Target, the Dibbivirus tail-completion protein: MAEQETTIDQFVPDEVEAAAYRVLSPLLPEMMLCYEGQNHNISPPYATLHVIARRDVGNPEFGPVNDDGIQQIHQVIEGTLSVKVFGGAARRHLDNLRSRTKKMSSRDIMTRERFIIYATEQVLDVNITRSEIYAEPSAILDMGFRFTQRFTDNVGLIEHVKLTGEIDEVPVSFDIDILTP

Starting antibody Fv: VH: DVQLQESGPSLVKPSQTLSLTCSVTGDSEALYYASWIRKFPGNRLEYMGFVTLSGSKQYNPSLKSRISITRDTSKNQYYLDLNSVTTEDTATYYCANKDLDYWGQGTLVTVSA VL: DIVLTQSPATLSVTPGNSVSLSCRASQSVVGLLHWYQQKSHESPRLLIKYANLLESGIPSRFSGSGSGTDFTLSINSVETEDFGMYFCQQSLNPNFTFGGGTKLEIK

Co-folded model of the target and the binder:
């Protein structure tokens, strides 16, 4: 079989996945955390994270346009964060993770990252193939999360322009707004 | 607080195995990892790999045929073995934790005949 | 491997002035980029985690910015204790890599 030669070598997490990593990594001190689909050579046990099914919650909040024509936009999203552990004692590791998400110190990290885990599912044991190769996770924990996206829009600066002229010898003027970059 | 300390020989002959020990003290929950990093003459840093308390490991692919990182859970010690060394392996060797926020003092290992 | 290119290689500055050090990644690391200081005969010291999170005990004159591929370490009003080597490090790939370093020196 060919090796796992995929675009994973160029895997780049988005901001939601990166925030999830920063929240989860300190809550799994006993193993390395990777992104699902990321290429690596870590021997088990290790964990992966995956962000599933994201949706907007409510309307975006629009900030003021700054002096450079840039507007800040905040959008709350929610979704499911799936953590899989490969290798021995996977259920115990995920039970510990679930418990750690409830600690005050973990909540401080979540607030800092704007990534809040608000619900946890039951840890699901997965039957594993007994071999020298761990092809499937040994346990899975799904968690509900909310994340506040912050992004910008270059809406430009409005410059007011007055056009003047005549129609049928009657002076007319038009005020129009021209967006500049 | 977490403290890490490297120990081992400061001089190794070419073709031999370089063997170092990282001794870790402090809160054991903060010490699930040992990473090894080396600094070559000229200030280039190279991450060598890690082992966890649970025994999982990863090695820098450039070293994978020569490197072994192991642990002894009863002694809070982690070990680096680098086989078949050459003068190009002369470096200061450090151990560190998972996030590389705690480093040992480093130990200079010179490889020469 | 994710290559981190630091510039300049050497930066001479008079204490009291401000400086910026650059780290450019060969691919996006989003914000999984960290900054270290290493003074002569010392071990590296973590200054900034995740591009912009100042570590406990690090003076507030240090700050970090950037995301994706371009990152900056800024030192506002350099003090004499700040001279030494500075390294960036990425943690997106578990095979961590470091930049080649910037030497901050007096004058």

Binder residues carry H: or L: for the heavy or light chain, unprefixed residues are the target's, and numbering is sequential along each chain.

The site consisted largely of loops and helices. The heavy chain covered the loop stretches Pro29 to Met32 and Asn41 to Pro45, while the light chain met Pro13, Tyr35, Gln38, Ile42 and the helical residues Ala18, Arg22 and Arg112. All structures and effects on binding were computed, not measured. Each mutant was built on and compared with the reference, the best design up to that point.

## Mutant 1

Summary for H:K98Y with L:L32I: a large predicted setback. In CDR-H3, H:Lys98 had hydrogen-bonded to Ser25 and the backbone of Ser25, Leu28 and Met31, whereas L:Leu32 had only grazed Arg22 and Tyr35. The mutant could not be placed reliably on the target, so loss of the lysine's bonds was only a plausible cause.

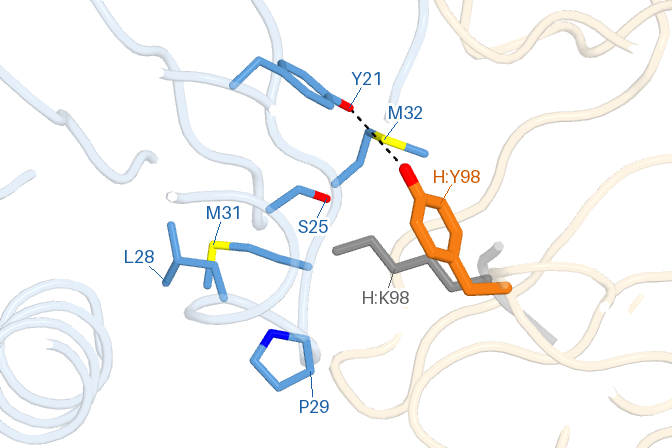
H:K98Y near Ser25, Leu28 and Met31, with the old side chain gray, the new one orange and target residues blue. The close-ups each come from a single predicted structure, whose polar contacts are dashed; some don't hold up in repeat predictions, and the text doesn't count them.

## Mutant 2

Against the reference, the H:S54V and H:S56G mutant won on predicted affinity, and both swaps were kept. In CDR-H2, H:Val54 retained the contact with Pro45 and reached Glu30 too. H:Gly56 gave up serine's close fit to Pro44 and Pro45 and its bond to the Pro45 backbone, and H:Lys57 lost a bond to Ser43. Valine's added nonpolar surface or glycine's backbone freedom may have outweighed these losses.

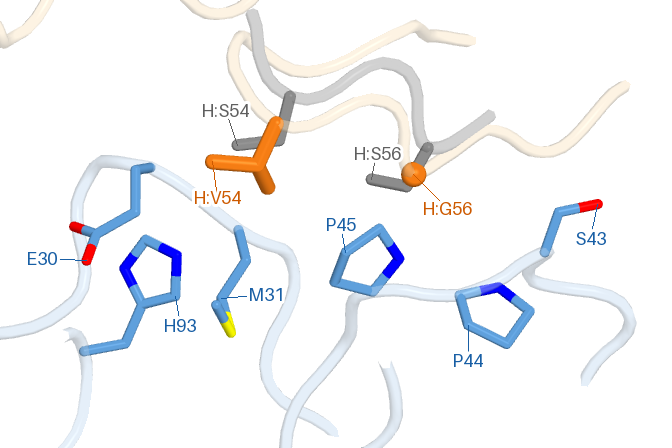
H:S54V and H:S56G beside Glu30, Ser43, Pro44 and Pro45.

## Mutant 3

H:T52H, L:S28F and L:L53W gave a binder predicted to be far poorer than the reference. Yet each swap added contacts: H:His52 with Glu30 and Pro45, L:Phe28 with Val12, and L:Trp53 with Arg22, Ile109 and Glu113. Elsewhere, H:Gln58 let go of Asn41 and L:Pro94 of Met32, suggesting that the bulky rings disturbed the wider fit.

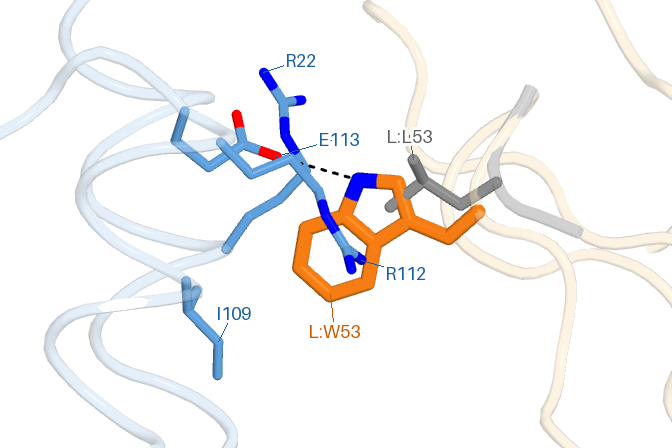
L:L53W among Arg22, Ile109, Arg112 and Glu113.

## Mutant 4

Summary for L:S28W with L:L53E: a predicted setback. L:Trp28 rested against Val12, which serine had hardly reached. In CDR-L2, L:Glu53 largely lost leucine's contact with Arg112 and formed no salt bridge in exchange, despite the opposite charges. That loss may have mattered, though the tryptophan could also have contributed.

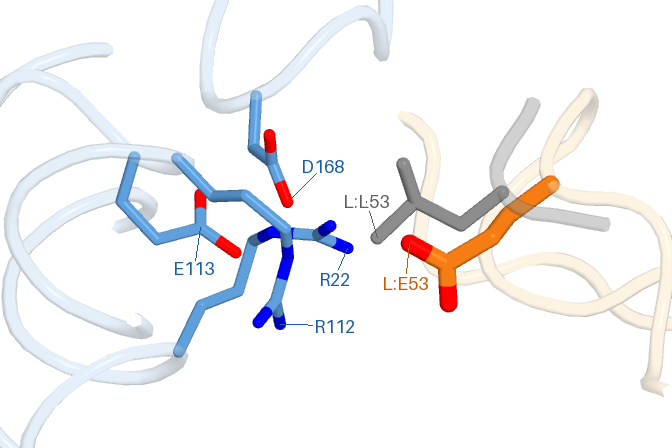
L:L53E near Arg22, Arg112 and Glu113.

## Mutant 5

Against the reference, the H:K98Y and L:Y50E mutant lost heavily on predicted affinity. H:Tyr98 lay against Met32 without lysine's bonds to the target backbone. L:Glu50 gave up tyrosine's contact with Arg22 and put a negative charge close to Glu113, probably a repulsive pairing. Light-chain contacts with Gln10, Ala18 and Arg112 also disappeared.

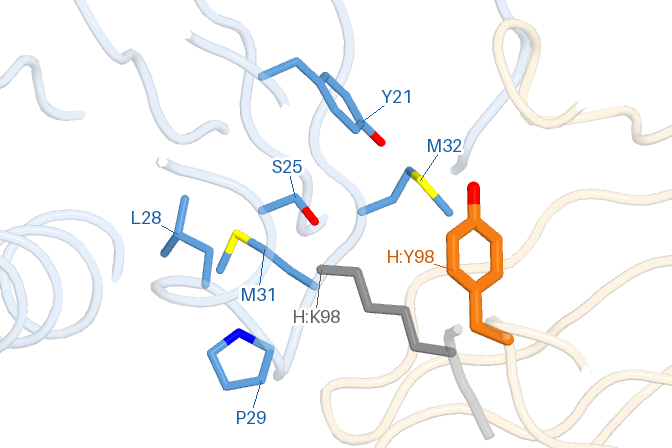
H:K98Y beside Ser25, Leu28, Met31 and Met32.

## Mutant 6

H:T52S, H:K57I and L:P94L made for a much poorer predicted binder. H:Ser52 stayed marginal to Glu30, and H:Ile57 kept the main-chain bond with Ser43. In CDR-L3, L:Leu94 held Met32 but lost Ile42, while contacts with Ala18 and Tyr35 went elsewhere. Removing the rigid proline may have loosened the light chain's fit.

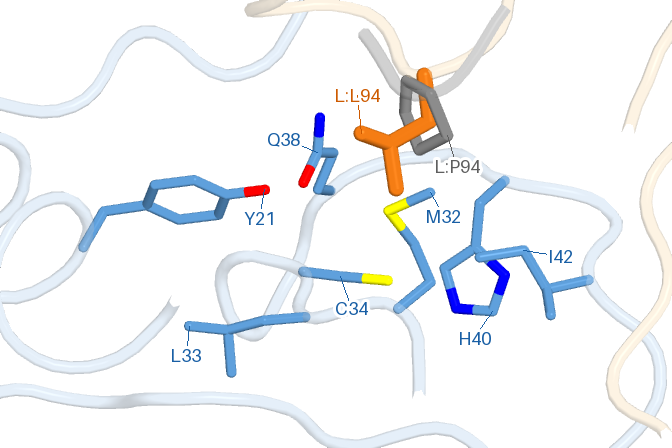
L:P94L near Met32, Gln38 and Ile42.

## Mutant 7

Summary for H:V54N with H:G56I: a large computed setback. H:Val54 had leaned on Glu30 and Pro45, with H:Gly56 just brushing Ser43 to Pro45. No trustworthy complex emerged, so new contacts were unknown. Isoleucine may have crowded the target's prolines, or asparagine may have replaced valine's nonpolar surface poorly.

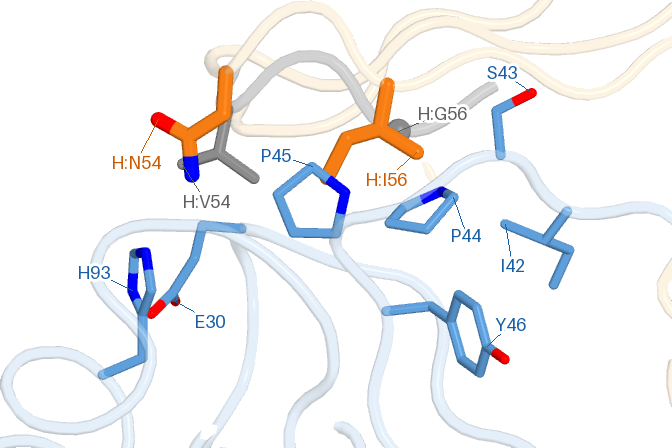
H:V54N and H:G56I, laid onto the reference's pose, near Glu30, Pro44 and Pro45.

## Mutant 8

Against the reference, the H:F50I and L:P94V mutant lost on modelled affinity. H:Phe50 had spanned Met32 and Ile42, but the smaller isoleucine reached only Met32. L:Val94 preserved proline's contacts with both. Gains at Glu30, Met32 and Ser43 apparently failed to offset the missing ring and losses at Asn41 and Tyr35.

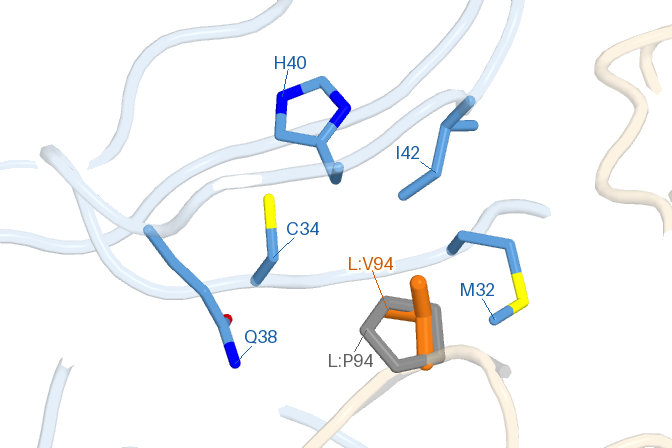
L:P94V beside Met32, His40 and Ile42.

## Mutant 9

With H:T52L and L:P94K, the binder was expected to be poorer than the reference. H:Leu52 settled against Met31, which threonine had only skimmed. L:Lys94 kept Met32 and Ile42, reached Cys34, and hydrogen-bonded to Tyr21 and the Leu33 backbone. These richer contacts did not explain the result, although burying a charge can be costly.

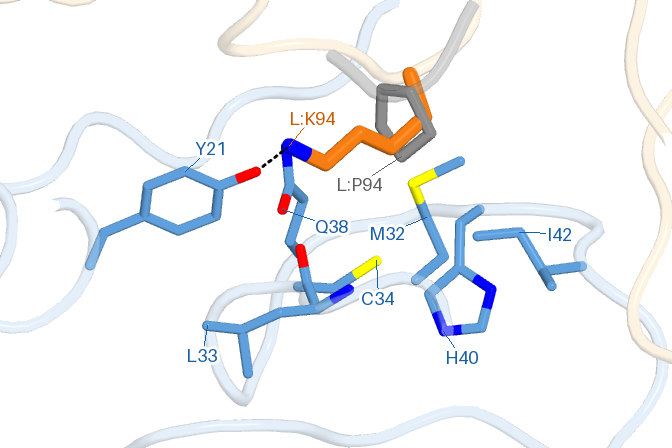
L:P94K among Tyr21, Met32, Leu33, Cys34 and Ile42.

## Mutant 10

Summary for H:Y33L with H:L53I: a predicted improvement, and the new reference. In CDR-H1, H:Tyr33 had pressed against Met31 and Met32, whereas leucine only grazed Pro29 and Met32. H:Ile53 came lightly against Glu30, where leucine had made no lasting contact. The contacts offered no clear reason for the gain.

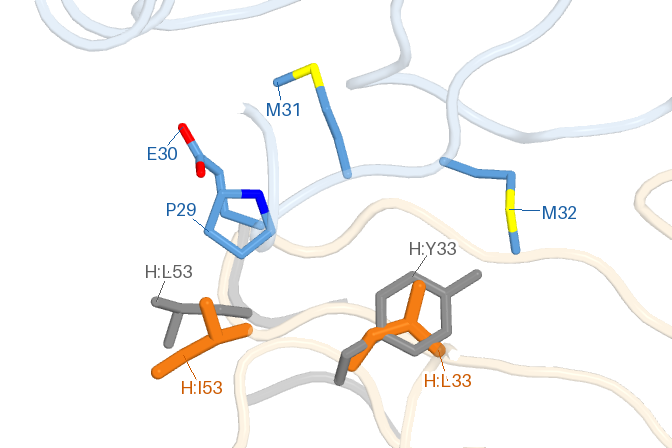
H:Y33L and H:L53I along Pro29, Glu30, Met31 and Met32.

## Mutant 11

Against the reference, the H:F50I and H:K98Y mutant lost on predicted affinity. H:Ile50 again fell short of Ile42, and H:Tyr98 again traded lysine's hydrogen bonds for contact with Met32. H:Gln58 also lost its bond to Asn41. Closer contact by H:Leu33 and H:Ile53 around Glu30 seemed insufficient compensation.

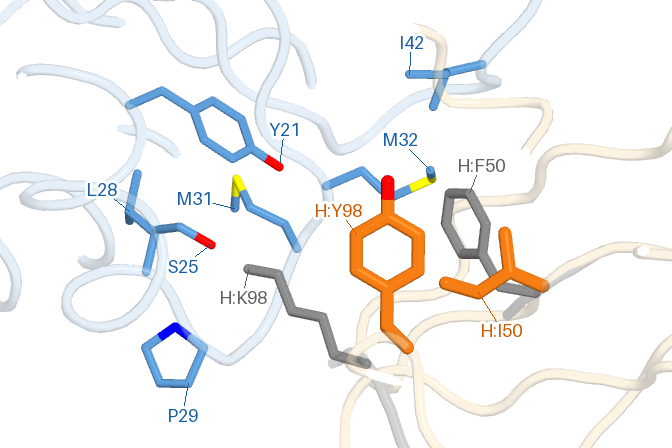
H:K98Y and H:F50I with Ser25, Leu28, Met31, Met32 and Ile42.

## Mutant 12

H:Y32S and L:L92F left predicted binding on par with the reference, and neither was kept. H:Ser32 met Pro29 and Glu30 as tyrosine had. L:Phe92, like leucine, lay against Pro13 and Tyr35 and bonded to Gln38 through its backbone. Both positions appeared tolerant of a change in size.

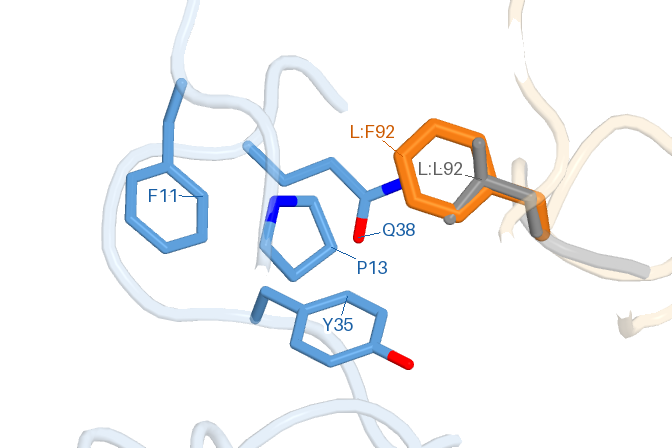
L:L92F near Pro13, Tyr35 and Gln38.

## Mutant 13

Summary for H:T52S, L:L53Q and L:L92V: a predicted improvement, with all three carried forward. L:Gln53 kept leucine's contact with Arg112 and added hydrogen bonds to Arg112 and Glu113. An amide both donates and accepts, which plausibly suited this oppositely charged pair.

H:Ser52 kept the bond that threonine by then made to the Glu30 backbone, with less packing. L:Val92 retained Pro13 and Gln38 but lost Tyr35. Meanwhile H:Leu33 closed onto Met31 and Met32, and H:Val54 reached His93. No single swap could be credited.

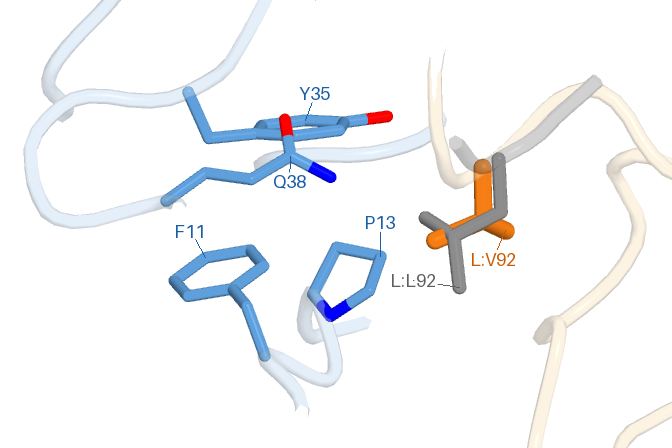
L:L92V beside Pro13, Tyr35 and Gln38.

## Mutant 14

Against the reference, the L:V30A and L:L32D mutant tied on predicted affinity and was not kept. In CDR-L1, L:Ala30 loosened valine's contact with Pro13 and Ala18. L:Asp32 exchanged leucine's packing against Ala18 and Arg22 for a salt bridge to Arg22 and a hydrogen bond to Tyr35. Polar gains may have balanced nonpolar losses.

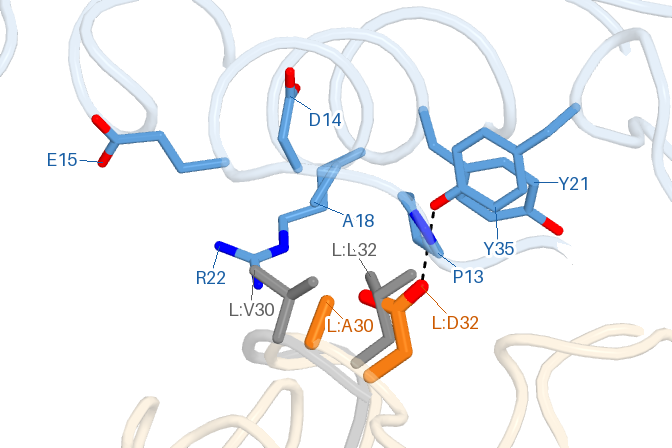
L:L32D and L:V30A near Pro13, Ala18, Arg22 and Tyr35.

## Mutant 15

H:S52K and L:Y50V produced a binder computed to be far poorer than the reference. H:Ser52 had bonded to the Glu30 backbone, and L:Tyr50 had lain against Arg22. The mutant's binding position was too uncertain to assign contacts. Crowding by the long lysine and loss of the aromatic ring were both possible causes.

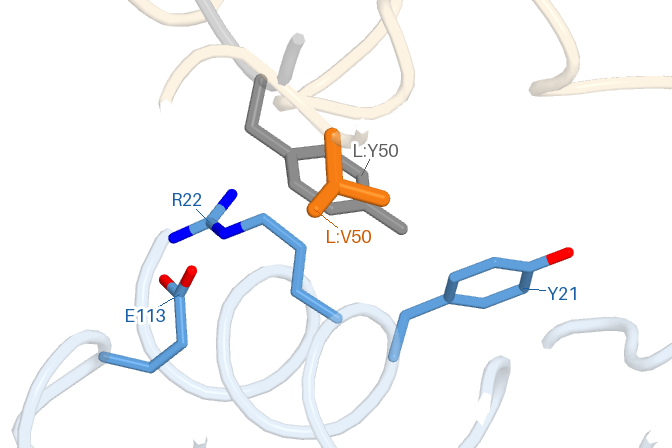
L:Y50V near Tyr21, Arg22 and Glu113.

## Mutant 16

Summary for H:K57T, H:Q58Y and L:S91P: a neutral change in the prediction, so the reference stood. H:Thr57 preserved the main-chain bond with Ser43, and L:Pro91 stayed as marginal to Tyr21 as serine had been. H:Tyr58 kept Ile42 but lost Asn41, perhaps offset by new light-chain contacts with Asp14 and His40.

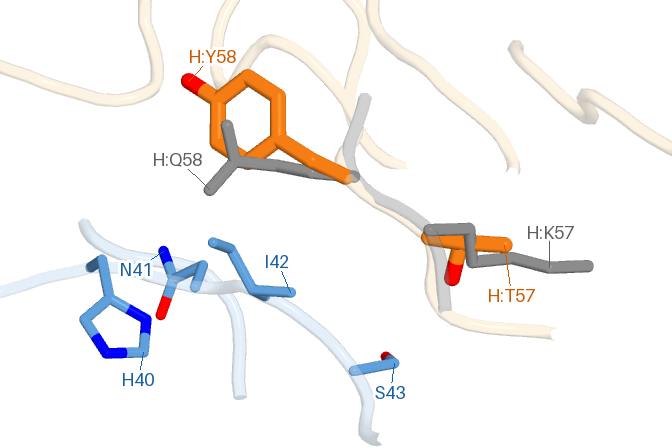
H:Q58Y and H:K57T along His40, Asn41, Ile42 and Ser43.

## Mutant 17

Against the reference, the H:L33V and H:Y59W mutant tied on computed affinity and was not kept. The shorter H:Val33 held Met31 but not Met32, and H:Trp59 lost tyrosine's faint contact with Asn41. Met32 also parted from L:Phe96 but met H:Lys98, while H:Ile53 closed onto Glu30. These small shifts may have cancelled.

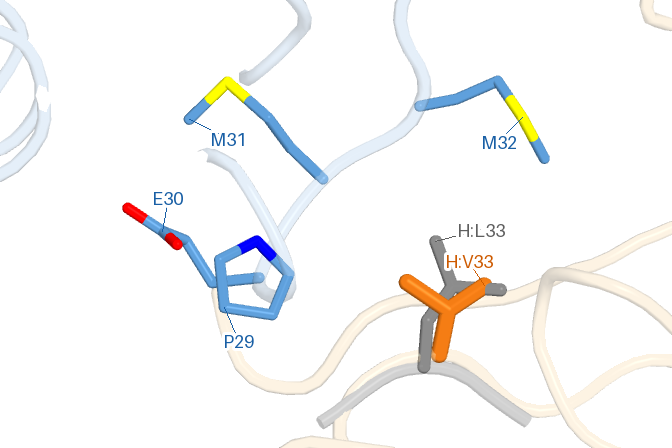
H:L33V beside Pro29, Glu30, Met31 and Met32.

## The best design and the target's preferences

Mutant 13 was the best overall, carrying H:Y33L, H:T52S, H:L53I, H:S54V, H:S56G, L:L53Q and L:L92V. It was predicted to bind far better than the start, with a confidently modelled interface.

Its sequence: VH: DVQLQESGPSLVKPSQTLSLTCSVTGDSEALYLASWIRKFPGNRLEYMGFVSIVGGKQYNPSLKSRISITRDTSKNQYYLDLNSVTTEDTATYYCANKDLDYWGQGTLVTVSA VL: DIVLTQSPATLSVTPGNSVSLSCRASQSVVGLLHWYQQKSHESPRLLIKYANQLESGIPSRFSGSGSGTDFTLSINSVETEDFGMYFCQQSVNPNFTFGGGTKLEIK

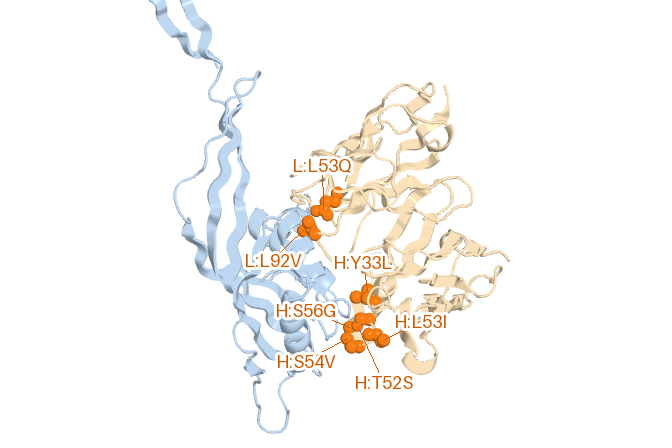
The whole final complex, with the target pale blue, the binder pale orange and side chains that differ from the start as orange spheres.

The predictions favored the following pattern, inferred from swaps that were never tested alone. H:Lys98 supplied hydrogen bonds to the backbone of Ser25, Leu28 and Met31. Aromatic H:Phe50 and compact L:Pro94 covered the nonpolar Met32 and Ile42, aliphatic H:Leu33 met both methionines, and L:Tyr50 offered a ring to Arg22.

Around that core, they favored small CDR-H2 residues (H:Ser52, H:Val54 and H:Gly56) near Glu30 and Pro45, and a neutral amide, L:Gln53, facing Arg112 and Glu113. H:Lys57 and L:Val92 bonded through their backbones, and those positions appeared to allow other side chains.

The swaps to avoid, judging by the poorer predictions, were tyrosine at H:98, removal of the ring at H:50 or L:50, replacement of L:Pro94, glutamate near Glu113, and bulky residues at H:52, H:56, L:28 or L:53, even where they added contacts.